# Fitting a nanobody to the strand and helices of a RelE/ParE toxin

A binder at this site faced two kinds of chemistry side by side: a strand edge offering backbone hydrogen bonds, and a helical surface rich in leucine and alanine, with few polar side chains to set the register. The target was a type II toxin-antitoxin system RelE/ParE family toxin from Micrococcaceae, and the binder was a 122-residue nanobody. None of these designs was made or assayed, so every structure and outcome is a computed prediction.

Target sequence: MSGYTPLLTEAALRALAGLSPRTAGPLLAFVCGSLAGDPRHRSHQLRGELADCRSARRGDYRVLIVLDEESRTMSVADISPRTTVYRTSQRCG

Starting nanobody: DVQLVESGGGSVQAGGSLRLSCAASGRTSSAFLMAWFRQAPGKEREFVVAIFWRSGSTSYADSVKGRFTISVDNAKDTVYLQMNSLKPEDTAVYYCAALAPGGSDDLYGFYWGLGTQVTVSS

The predicted pose of the binder on its target:
Amino acid sequence: MSGYTPLLTEAALRALAGLSPRTAGPLLAFVCGSLAGDPRHRSHQLRGELADCRSARRGDYRVLIVLDEESRTMSVADISPRTTVYRTSQRCG
Amino acid sequence: DVQLVESGGGSVQAGGSLRLSCAASGRTSSAFLMAWFRQAPGKEREFVVAIFWRSGSTSYADSVKGRFTISVDNAKDTVYLQMNSLKPEDTAVYYCAALAPGGSDDLYGFYWGLGTQVTVSS
């Protein structure tokens, strides 16, 4: 079995719940499907204080993830509009 | 944990209808959403529809919008997928999924059923 098991944080769930259903469905499909299936090719590592995170783009949205290679899990830490500016004090999960 | 059991699959001619059921058990009241996915041989798993538990809102894949309808019977903890105007392209194993708490943390995970086969012949 290739790929990673997707998990969502409470913050990511709240973000998903705040989106219109038309937006949320495709993002969920992306998270559960192609992103979880090959997250290293479909995301890039962030810099600086967010270096524990990887970022993936789907349309106008950005999905922040953290990979755990030992458990083969992909934790979704945030879902936000692509234009969101991350605070320097934020940390991925 | 949440356990999911699909039923209602089968063979039908194009243009026909089927109704899938997904019986949920365990900690079903804490689910964030329920969804149907499908996977045809040699293809990646594809999103079909989701229903968000608190709002009742639904989101359909474009390929099924207008033909498929998701519904819930809260008394039976059962989710249904009414599939009308079926096409050969709808042939797949259909999986019920729940996004629900994984136990001790603020983390939510997906719980999957074993799937039910739908075959649509032309």

Residues are numbered sequentially along each chain, without an antibody numbering scheme.

In the starting model, the nanobody's CDR3 ran along the target's strand, with backbone hydrogen bonds from Tyr108 to the target's Leu8 and from Asp106 to its Glu10. CDR1, CDR2 and the framework residues Phe37 and Phe47 covered the helices. Each variant was built on the baseline, the best design up to that point, and compared with it.

## CDR3 along the target's strand

G102N made a far better predicted binder and became the baseline. Gly102 had no steady contact with the target, and the asparagine only grazed the target's Leu7, while the binder's Phe110 gained packing against the target's Leu8. So little direct contact hardly explained the gain. Replacing a flexible glycine may have helped settle the loop.

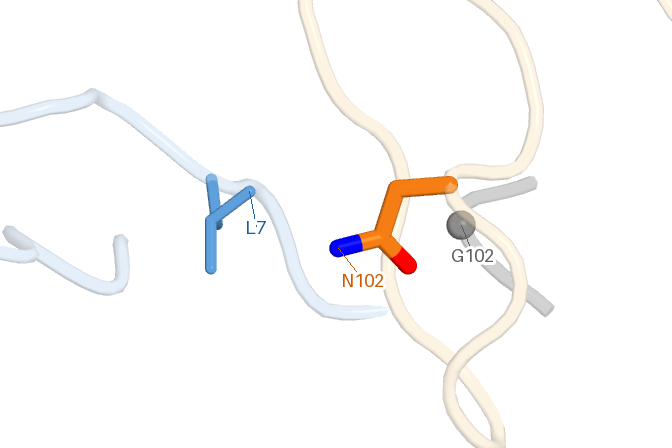
G102N beside the target's Leu7, with the old side chain in gray, the new one in orange and target residues in blue. These views use one predicted model apiece and draw its polar contacts as dashes; some don't hold up in repeat predictions, and the text doesn't count them.

With Y108W, computed binding went down. The tryptophan kept the tyrosine's backbone bond to the target's Leu8 and its packing on Leu13, and it traded packing on Glu10 for a hydrogen bond. These contacts did not account for the decline, and Tyr108 stayed.

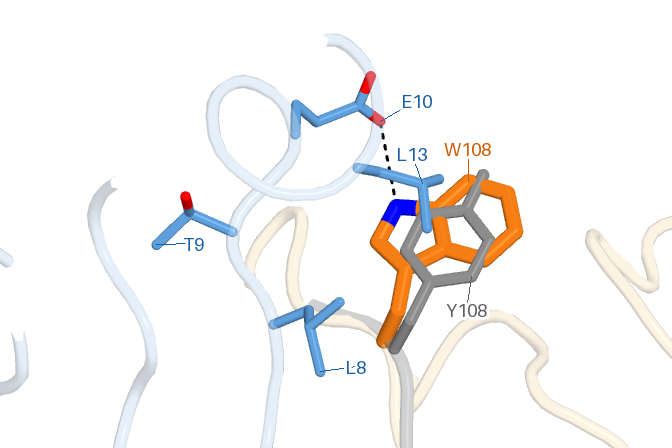
Y108W with the target's Leu8, Thr9, Glu10 and Leu13.

F110V was predicted to destabilize the complex severely. Phe110 had lain against the target's Pro6, Leu8, Leu28 and Cys32, bridging strand and helix, and with valine the nanobody could not be placed reliably. A short, branched side chain probably could not span that nonpolar patch.

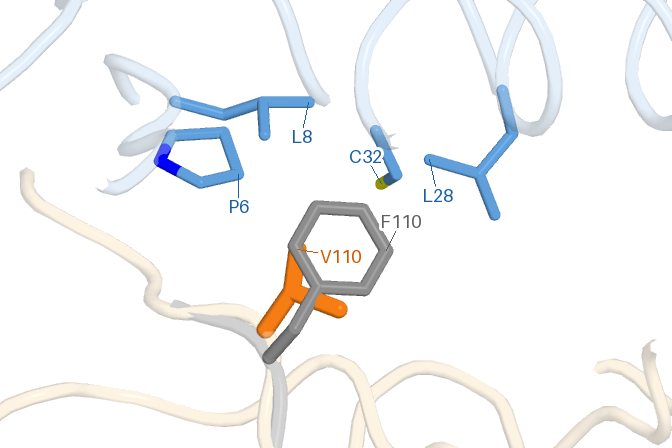
F110V among the target's Pro6, Leu8, Leu28 and Cys32.

L107F underperformed in silico. Both side chains rested on the target's Thr9, so the ring gained no new partner, and the binder's Phe110 lost contact with the target's Leu28. The extra bulk may have nudged the loop out of its seat.

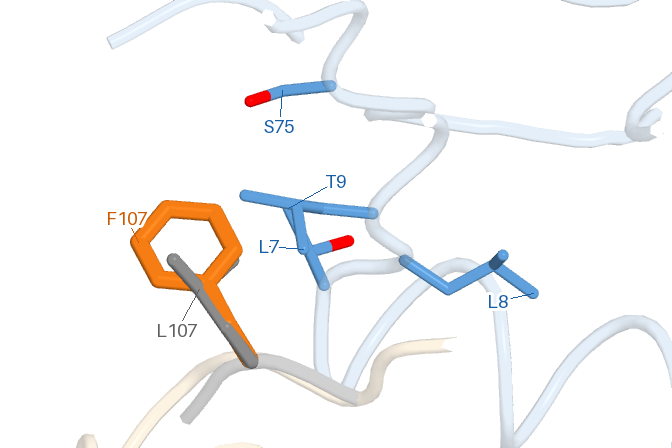
L107F near the target's Leu7, Leu8, Thr9 and Ser75.

Together, L99V and Y108I gave a much poorer predicted binder. Leu99 had packed on the target's Leu8 and Leu13, and Tyr108 on its Glu10 and Leu13, but the variant had no convincing bound arrangement. Both replacements were smaller and beta-branched, which may have left the leucines poorly covered. Neither edit could be blamed individually.

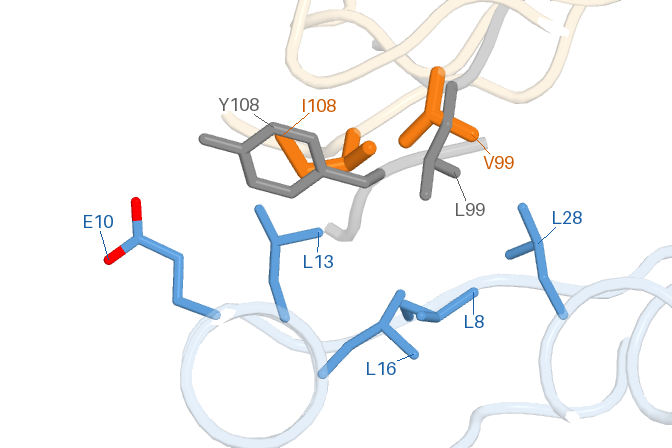
L99V and Y108I laid onto the earlier design's pose, with the target's Leu8, Glu10, Leu13, Leu16 and Leu28.

Pairing L107F with G109L sent computed binding down steeply. Gly109 had brushed the target's Pro6 and Leu7, and with both edits the placement of the nanobody became uncertain. L107F alone had cost less, suggesting that a leucine at 109 added crowding against the strand, at least beside Phe107.

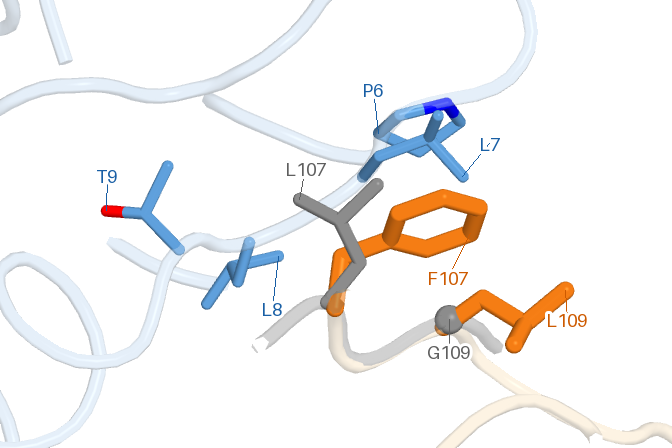
L107F and G109L along the target's Pro6, Leu7, Leu8 and Thr9.

D105V was predicted to be helpful and was carried forward. Neither aspartate nor valine touched the target steadily, and the binder's Phe52 even lost its packing on the target's Ala24. The contacts left the gain unexplained, although removing a negative charge from a loop that passed the target's Glu10 could have contributed.

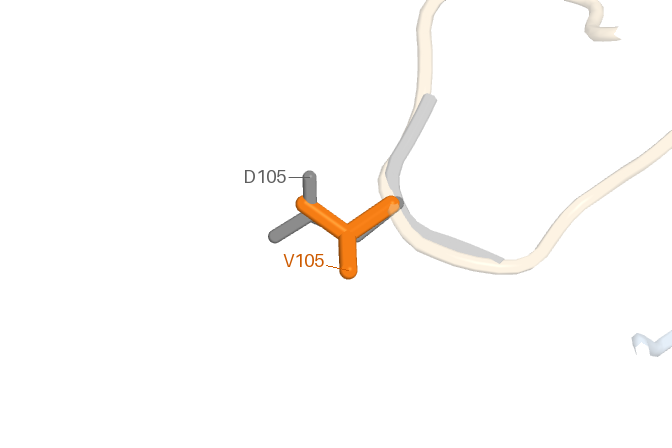
D105V, with no target residue close enough to be drawn.

## The leucine patch and the strand edge

The combination of L33I and L99T was predicted to be very harmful. Ile33 kept the contact with the target's Leu28 and added Leu13, whereas Thr99 held Leu13 but lost Leu8. The binder's Phe52 gained the target's Leu16 and Ala24, but its Phe32, Phe37 and Trp112 lost the target's Ala17, Ala29 and Cys32, respectively. A polar threonine among leucines was a plausible liability, though the two edits were not separated.

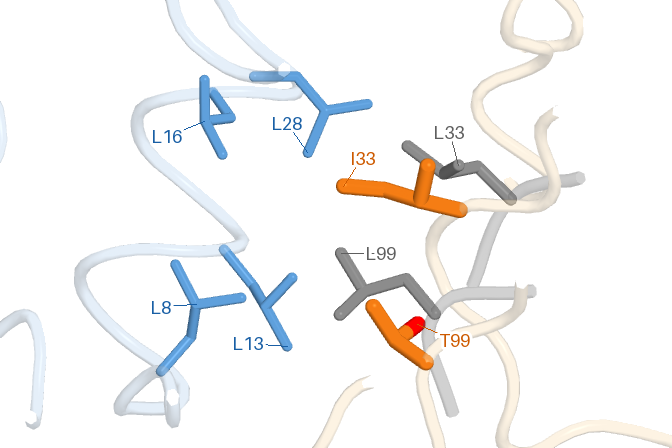
L33I and L99T facing the target's Leu8, Leu13, Leu16 and Leu28.

D106L with Y108W underperformed badly in silico. Asp106 had bonded to the target's Glu10 through the backbone, despite bringing two negative charges close together. Leucine removed the repulsion but lost that bond, only skimming the target's Leu8, Thr9 and Glu10. Trp108 retained its backbone bond and added packing on the target's Leu8, so the weakened pairing at 106 seemed the likelier cause.

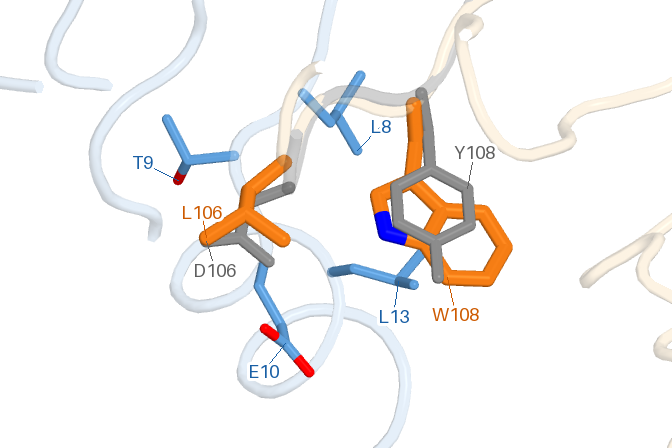
D106L and Y108W beside the target's Leu8, Thr9, Glu10 and Leu13.

Y108W alone, now on the baseline containing Val105, left computed binding about unchanged and was not adopted. Like tyrosine, it bonded to the backbone of the target's Leu8 and packed on Leu13. This pointed to D106L as the source of the preceding loss, at least in that pairing, and showed that the cost of tryptophan depended on the surrounding sequence.

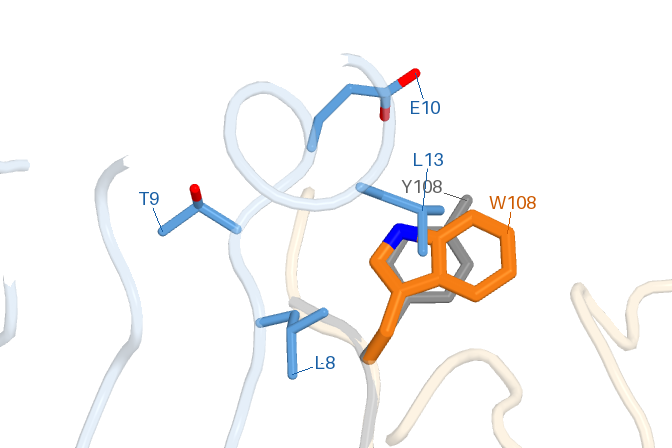
Y108W shown against the target's Leu8, Thr9, Glu10 and Leu13.

## CDR1 and CDR2 over the helices

A31I and F32A together outperformed the baseline in silico and replaced it. Position 31 made no steady contact before or after. At 32, alanine kept the contact with the target's Leu13 but gave up Ala17. The binder's Phe52 now packed on the target's Leu16, Ala17 and Ala24, while its Leu99 loosened from the target's Leu13. Removing one ring may have let another settle onto the helices, but the credit belonged to the pair.

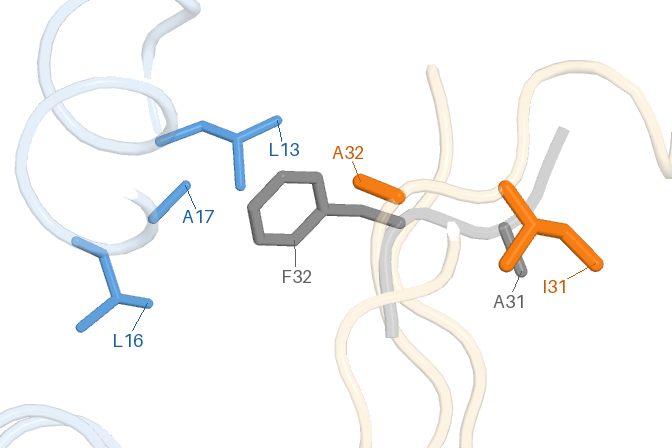
A31I and F32A near the target's Leu13, Leu16 and Ala17.

F52N produced a poorer predicted binder. Where phenylalanine had covered the target's Leu16, Ala17 and Ala24, asparagine made only a glancing contact with Ala17. A small amide was presumably a poor match for these hydrocarbon side chains.

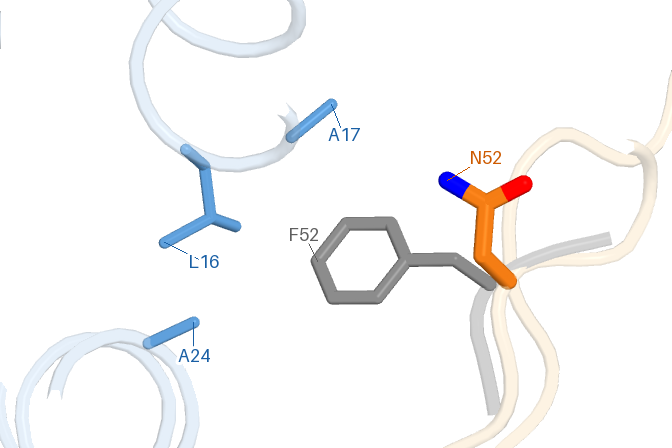
F52N opposite the target's Leu16, Ala17 and Ala24.

Computed binding fell with S57P. Serine and proline both lay just within reach of the target's Pro21, so the contacts offered no explanation. Proline restricts the backbone and lacks an amide hydrogen, either of which might have disturbed CDR2.

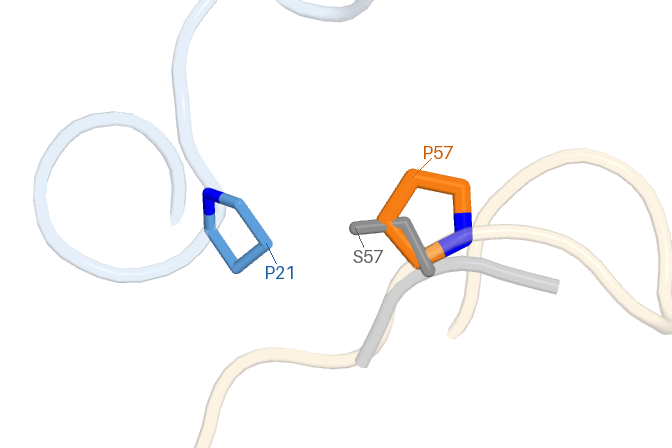
S57P next to the target's Pro21.

## The center and rim of the interface

L99G was predicted to destabilize the complex greatly. In this baseline Leu99 touched the target's Leu8 and Leu13 only lightly, and glycine lost even that. The binder's Tyr108 gained a hydrogen bond to the target's Glu10, but its Arg54 came near the target's like-charged Arg14. The size of the loss suggested that leucine also filled space or supported the base of CDR3.

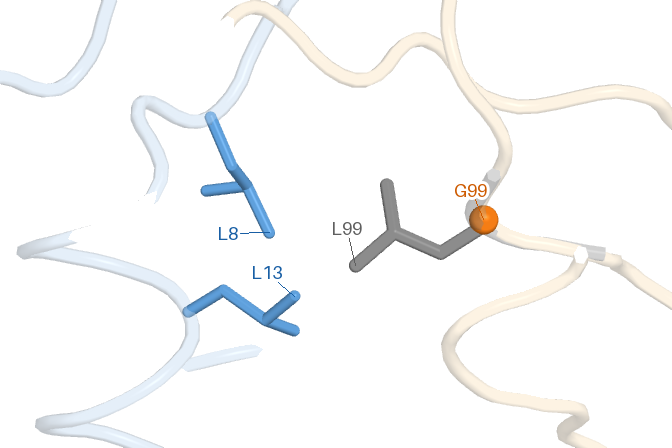
L99G with the target's Leu8 and Leu13.

D106G was predicted to be harmless, though no improvement, and Asp106 remained. Glycine removed the charge near the target's Glu10 and, unlike the earlier leucine, preserved the backbone bond. That bond appeared to matter more than the charge.

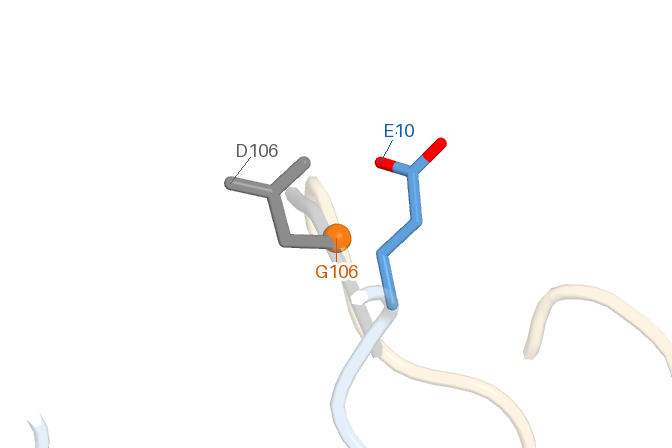
D106G beside the target's Glu10.

S57N made no appreciable difference to computed binding, so serine was retained. The faint contact with the target's Pro21 disappeared at no evident cost, consistent with proline's earlier penalty having come from the backbone.

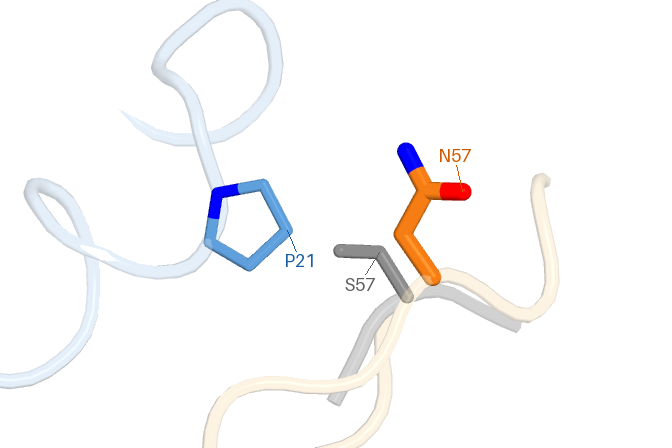
S57N near the target's Pro21.

Combining F52Y and Y108W was predicted to be harmful. Tyr52 hydrogen-bonded to the backbone of the target's Leu16 and stayed on Ala17, but lost the packing on Leu16 and Ala24. Trp108 kept the tyrosine's contacts and added packing on the target's Leu8. Trading nonpolar coverage for a hydrogen bond may have been costly, but tryptophan had lowered computed binding once before, so the cause remained open.

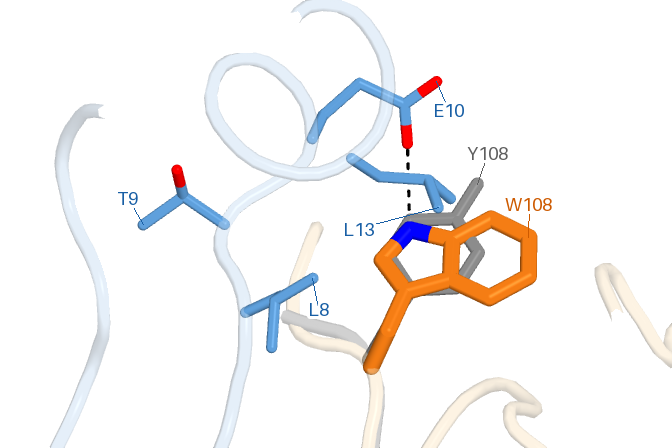
The Y108W edit of this variant, with the target's Leu8, Thr9, Glu10 and Leu13.

Y108G gave a far poorer predicted binder. Tyr108 had combined a backbone bond to the target's Leu8 with packing on Glu10 and Leu13, and with glycine no dependable binding geometry emerged. Glycine can form the same bond in principle, so the ring probably helped hold this segment against the strand.

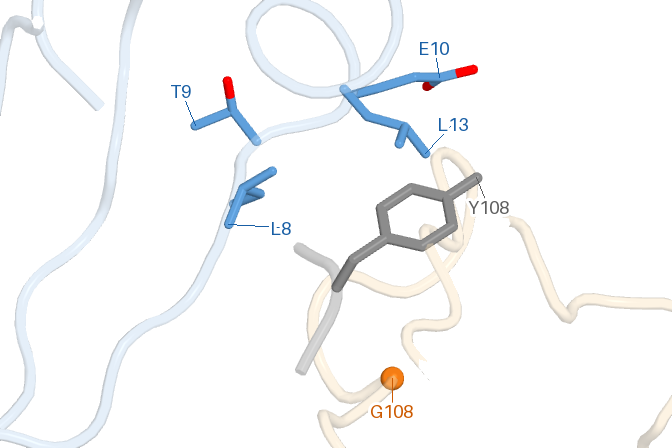
Y108G laid onto the earlier design's pose, with the target's Leu8, Thr9, Glu10 and Leu13.

## The complete interface

The best design carried A31I, F32A, G102N and D105V. It was a far better predicted binder than the starting nanobody, with a confidently modelled interface.

Final nanobody: DVQLVESGGGSVQAGGSLRLSCAASGRTSSIALMAWFRQAPGKEREFVVAIFWRSGSTSYADSVKGRFTISVDNAKDTVYLQMNSLKPEDTAVYYCAALAPNGSVDLYGFYWGLGTQVTVSS

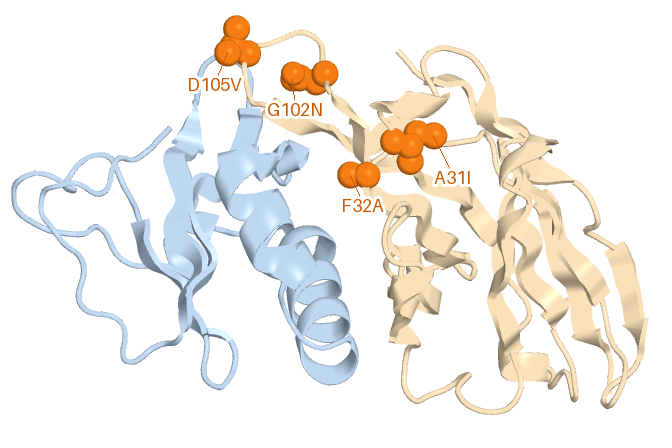
The final complex, with the target in pale blue, the binder in pale orange and side chains that differ from the start as orange spheres.

Along the strand, the predictions favored a CDR3 that kept its backbone bonds from position 106 to the target's Glu10 and from 108 to its Leu8. Aspartate or glycine served at 106, leucine at 107 and glycine at 109. Position 108 favored an aromatic ring over the target's Leu13, with tryptophan never beating tyrosine. Phe110 joined the strand to the target's Leu28 and Cys32, and every variant that shortened Leu99 fared much worse.

On the helices, the predictions favored the nonpolar Phe52 over the target's Leu16, Ala17 and Ala24, with Ala32 and Ile31 adopted as a pair. The binder's Leu33, Phe37 and Phe47 supplied further packing, and its Ser59 bonded to the backbone of the target's Pro21 and Gly25, although none of these was varied alone. Asn102 and Val105 improved computed binding with little or no direct contact, so loop positions beside the interface also deserved attention.

The changes to avoid, by these predictions, were shrinking the side chains at 99, 108 or 110, adding bulk at 106, 107 or 109, making 52 polar, and putting proline at 57.